Student: The target is a bacterial BrnT family toxin: MMNWAQIAGFDWNEGNSRKNSEKHSVGQSEAEAIFFNEPLLVLEDSKHSQTEARLHALGETDDARLLHITFTLRHNDTLIRVISARDMHRKERAVYEQVKKDS

The starting design is an 85-residue minibinder: MILTLKVWSRALINDFRRLMEARRAGRVSSEEYREQSDRKVRFFEHFYRHLERRRRRAGGDEAERLDEALSDFDAFFAELDAFEQ

Where do they meet?

Tutor: The binder's first strand pairs with target L40 and V42. Its first helix lies against target W4, A5 and their neighbours, and its second crosses target F36. Binder arginines reach the target's acidic E38, E60 and D62. All the structures and binding effects we discuss are computed, not measured.

Student: The first step is F43→V/H46→N. Is binding up, down or flat?

Tutor: Far down, by prediction. Binder F43 rests against target I7, A8, G9 and F36, while binder H46 touches F36 and hydrogen-bonds to target E32. The variant has no reliable bound structure. Smaller side chains may leave this patch uncovered, but the two effects can't be separated here.

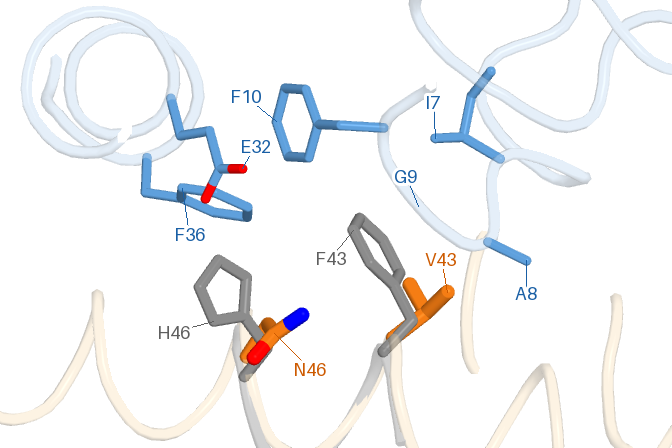
F43→V/H46→N overlaid on the earlier pose near target I7, A8, G9, E32 and F36, with old side chains gray, new ones orange and target residues blue. Throughout, dashed lines are the polar contacts of just the one model drawn; the text counts only contacts that most of the models share.

Student: Rank F43→N alone against the current lead, still the starting design. Which binds more strongly?

Tutor: The lead, by a wide predicted margin. This mutation alone leaves the binder's placement uncertain. Small, polar asparagine probably cannot replace a broad ring lying across target I7, A8, G9 and F36.

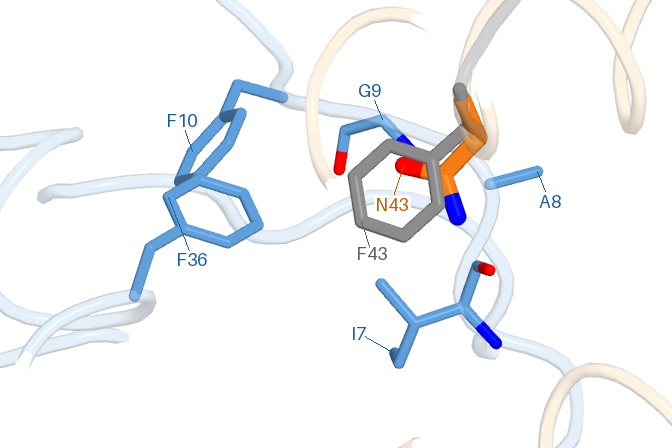
F43→N overlaid on the earlier pose, beside target I7, A8, G9, F10 and F36.

Student: Is L3→R/F43→W/F47→D/H50→F likely to strengthen binding?

Tutor: No, it is predicted to weaken it greatly. In the lead, binder L3 contacts target W4 and L40, while binder F43, F47 and H50 surround target F36. No dependable complex emerges for the variant. Putting charges at nonpolar contacts is plausibly costly, though the larger rings may also fit badly.

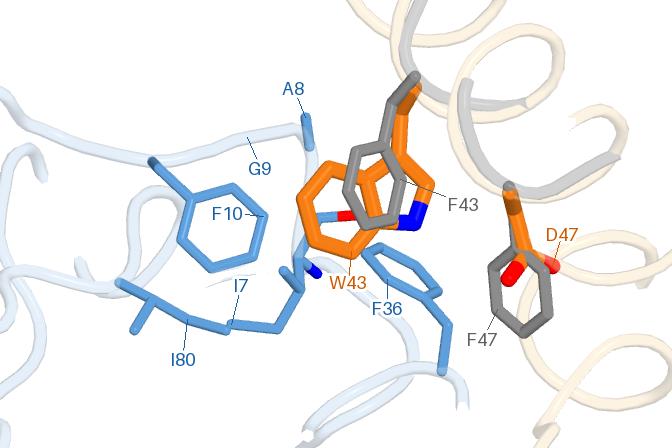
F43→W/F47→D overlaid on the earlier pose, near target I7, G9, F10, F36 and I80.

Student: Is Q85→G an improvement over the current lead?

Tutor: No, its predicted binding is on par, so the lead stays. Neither glutamine nor glycine at the binder's end keeps a steady contact with the target, which probably explains the indifference.

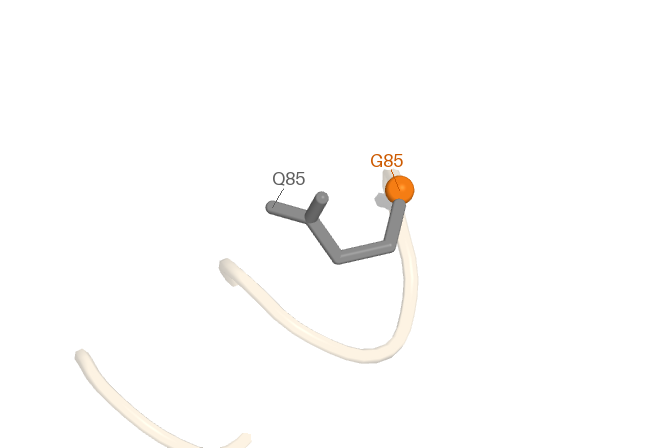
Q85→G, with no target residue near enough to draw.

Student: Does F47→V improve binding, or is it a liability?

Tutor: It's a large predicted liability. Valine still touches target F36, as phenylalanine does, but binder L5 loses that residue and binder R53 loses its salt bridge to target D62. New contacts from binder H50 and R54 to target N37 don't make up the difference. Valine likely covers F36 less fully than a ring can.

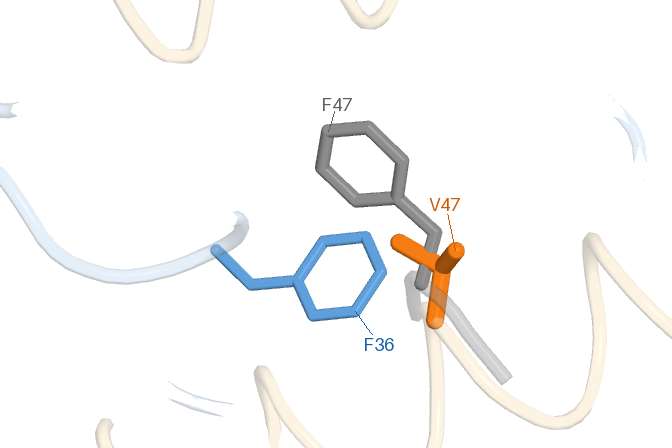
F47→V beside target F36.

Student: Does A11→R/L12→Y/D15→H/R57→Y reduce the binder's hold?

Tutor: Yes, the predicted hold is greatly reduced. Binder A11, L12 and D15 all lie against target A5, and binder R57 hydrogen-bonds to the backbone of target D62. Bulkier residues may crowd A5, but the variant can't be placed reliably enough to tell.

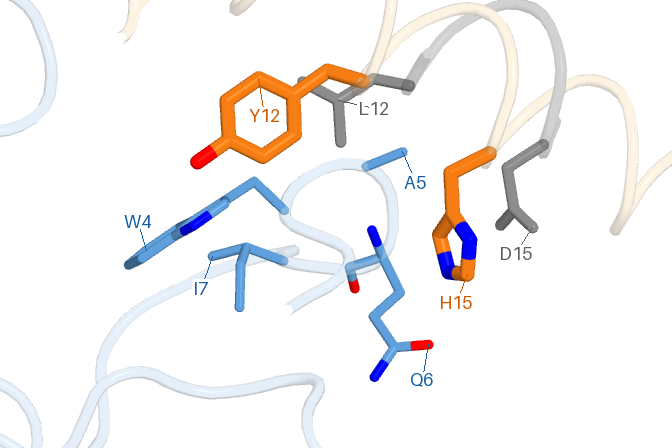
L12→Y/D15→H near target W4, A5, Q6 and I7.

Student: After L12→M/F43→Y/H50→F/R53→K, is binding up, down or flat?

Tutor: Sharply down in the prediction, with no trustworthy bound arrangement. In the lead, these positions meet target A5, the patch around F36, and D62. Even tyrosine's extra hydroxyl might be hard to accommodate against a close-fitting surface, but no single mutation can be blamed.

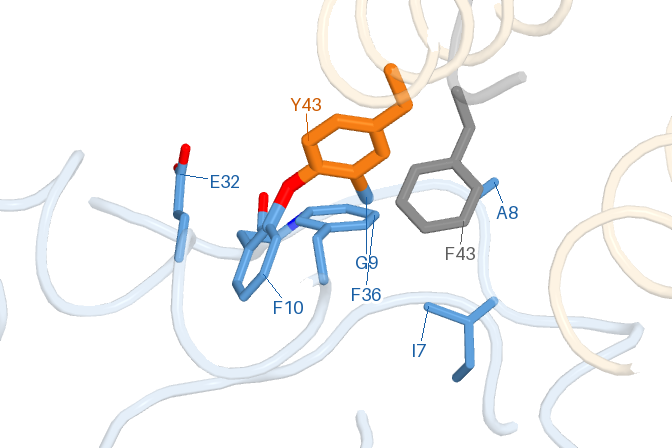
F43→Y among target I7, A8, G9, F10, E32 and F36.

Student: Which binds more strongly, L3→F/F43→V or the current lead?

Tutor: The lead is predicted to be far stronger. The variant enlarges the residue against target W4 and L40 and shrinks the one against target I7 and F36, and its new contacts are uncertain. Every replacement of binder F43 so far comes with a large loss, although only asparagine is tested alone.

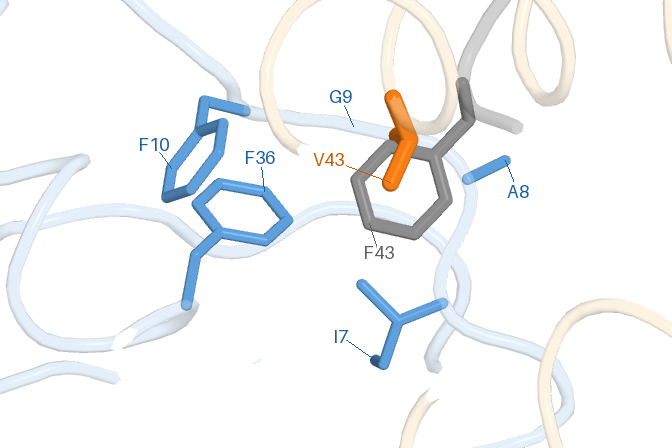
F43→V next to target I7, A8, G9, F10 and F36.

Student: Is M1→Q/L12→Y likely to strengthen binding?

Tutor: No, expect much weaker binding. Binder M1 lies against target W4 and pairs its backbone with target V42, while binder L12 touches target A5. The variant finds no convincing placement. Glutamine could keep the backbone bond, so added polarity beside W4 or tyrosine's bulk beside A5 are likelier suspects.

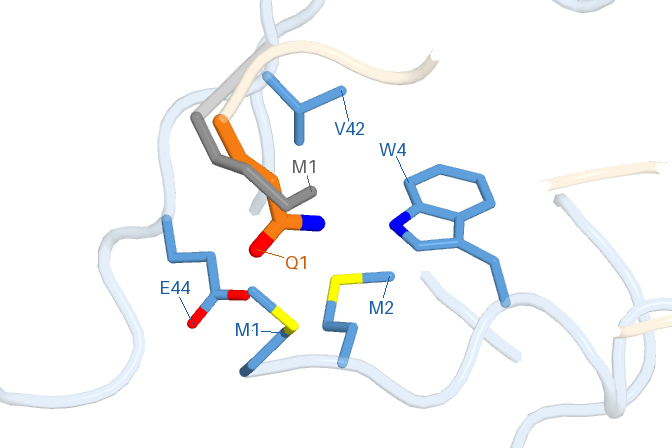
Binder M1→Q near target M1, M2, W4, V42 and E44.

Student: Is D15→N an improvement over the current lead?

Tutor: Yes, a predicted improvement, and it becomes the lead. Aspartate touches target A5 and Q6, whereas asparagine keeps only A5. Elsewhere, binder H50 gains a hydrogen bond to target N37. A neutral amide of similar size may be cheaper than a charge to shield from water beside A5.

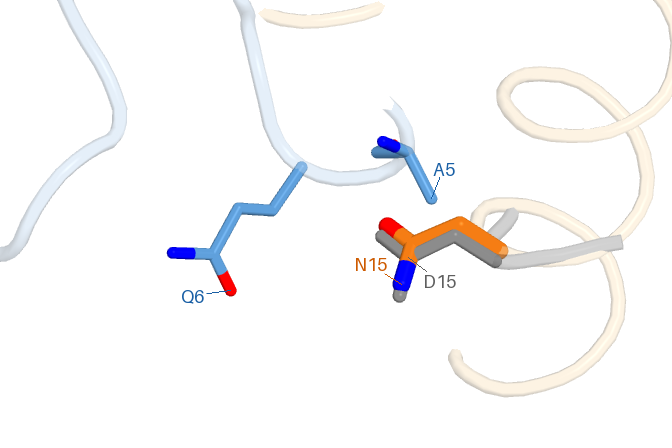
D15→N beside target A5 and Q6.

Student: Does adding I2→V/V28→I improve binding, or is it a liability?

Tutor: It improves predicted binding, and both mutations join N15 in the lead. Binder position 2 touches target V99 before and after, loop position 28 has no lasting target contact either way, and binder L5 loses target F36. These contacts don't explain the gain.

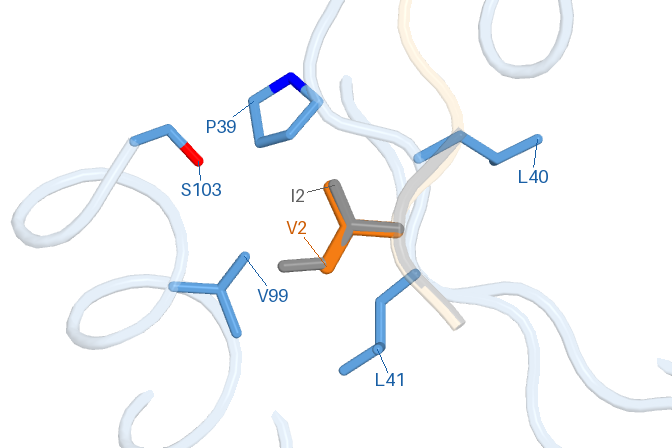
I2→V near target P39, L40, L41, V99 and S103.

Student: Does L3→I/W8→S loosen the hold on the target?

Tutor: Yes, the modelled hold is far weaker. Binder W8 nestles among target W4, I7, F35 and F36 and hydrogen-bonds to W4's backbone. The variant's contacts can't be assigned, but serine could hardly fill that space. Isoleucine's different branching against target W4 and L40 may contribute too.

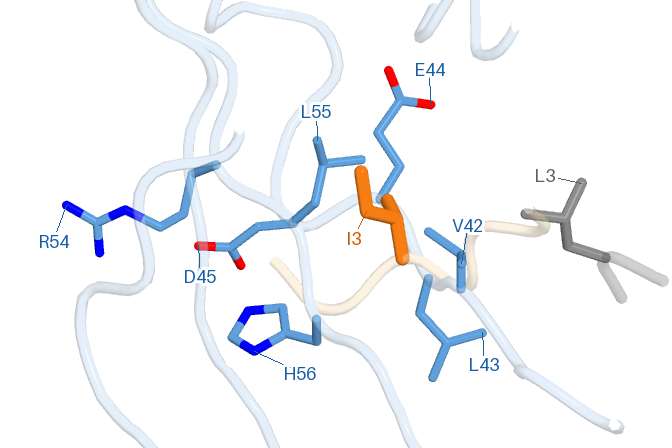
L3→I overlaid on the earlier pose, near target V42, L43, E44 and H56.

Student: And binding after H46→R: up, down or flat?

Tutor: Down, the prediction says. Histidine rests on target F36, and arginine trades that for a salt bridge with target E32, while binder R65 gains packing against target E38. Covering F36 seems to be worth more here than a charge pair, for which water competes.

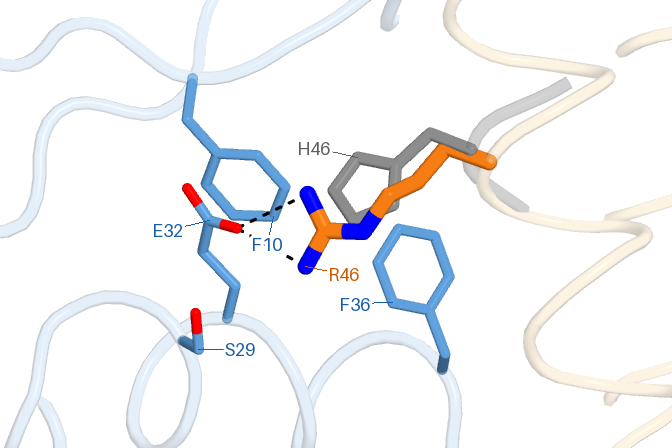
H46→R with target F10, S29, E32 and F36.

Student: How does V2→I/W8→S/F47→Q/R57→T rank against the current lead?

Tutor: The lead is expected to bind far more strongly. Isoleucine merely restores the starting residue beside target V99. The other mutations remove binder W8 and F47 from around target F36, along with the arginine that reaches target D62's backbone. With no credible complex to inspect, the lost rings are only the likeliest cause.

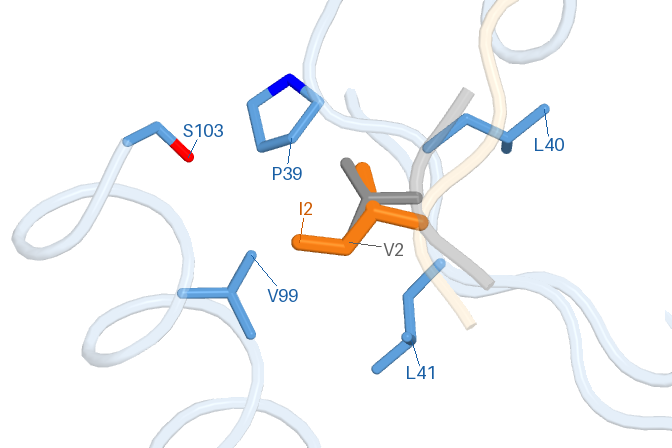
V2→I near target P39, L40, L41, V99 and S103.

Student: Is L5→V/N14→G/V41→I/E62→L likely to strengthen binding?

Tutor: Yes, that is the prediction, and all four enter the lead. Binder V5 keeps leucine's backbone hydrogen bond to target E38 but no longer packs against it, while binder T4 and R65 now do. The other three positions make no steady target contact before or after. The fit around E38 may improve, but the credit belongs to the set.

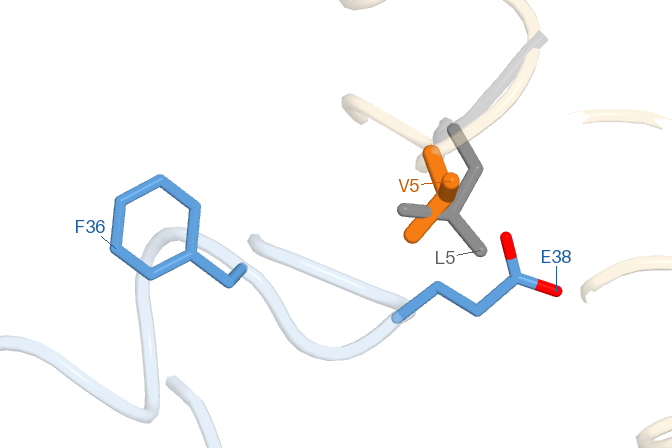
L5→V beside target F36 and E38.

Student: Is A11→S/R57→Y an improvement over that lead?

Tutor: No, predicted binding is about level, and neither mutation is kept. Serine retains alanine's contact with target A5. Binder R57, which in this lead forms a salt bridge with target D63, gives way to a tyrosine with no steady partner. Binder H46 also loses its hydrogen bond to target E32, and binder R54 its packing on target N37. These contacts may matter little, unless serine offsets their loss.

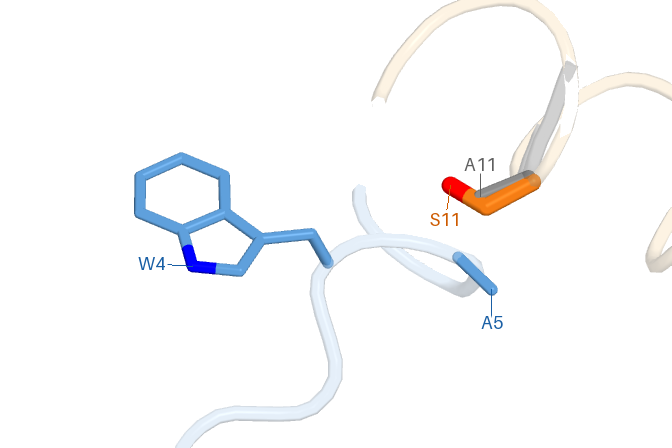
A11→S next to target W4 and A5.

Student: Which design is best overall?

Tutor: The one carrying I2→V/L5→V/N14→G/D15→N/V28→I/V41→I/E62→L: MVLTVKVWSRALIGNFRRLMEARRAGRISSEEYREQSDRKIRFFEHFYRHLERRRRRAGGDLAERLDEALSDFDAFFAELDAFEQ

It is predicted to bind far better than the start, and its interface is modelled with confidence.

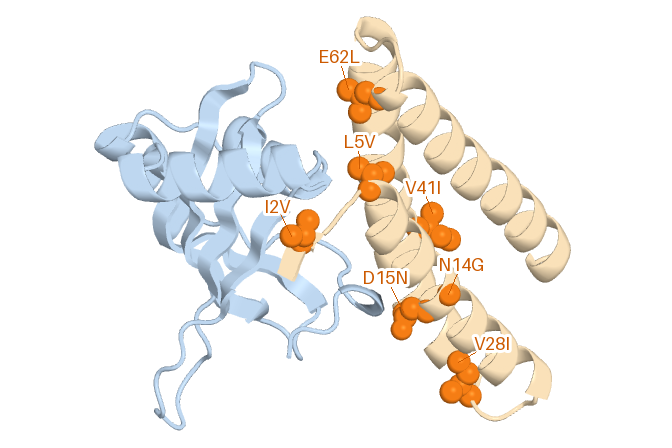
The whole final complex, with the target pale blue, the binder pale orange and side chains that differ from the start as orange spheres.

Student: So what does this target want from a binder?

Tutor: The predictions favor rings around target F36 and the neighbouring I7 to G9 stretch, supplied by binder W8, F43, H46, F47 and H50. Single mutations support keeping F43, F47 and H46, while the case for W8 and H50 rests on contacts and combined mutations.

The favored design also pairs its strand with target L40 and V42, with nonpolar binder M1 and L3 against target W4 and binder V2 against target V99. Facing target A5, it has a small residue at binder position 11, leucine at 12 and neutral asparagine at 15. Binder T4, V5 and R65 engage target E38.

The predictions argue against shrinking the central rings or trading F36 packing for a salt bridge. Less certainly, they also disfavor crowding target A5 and placing polar or charged side chains against target W4.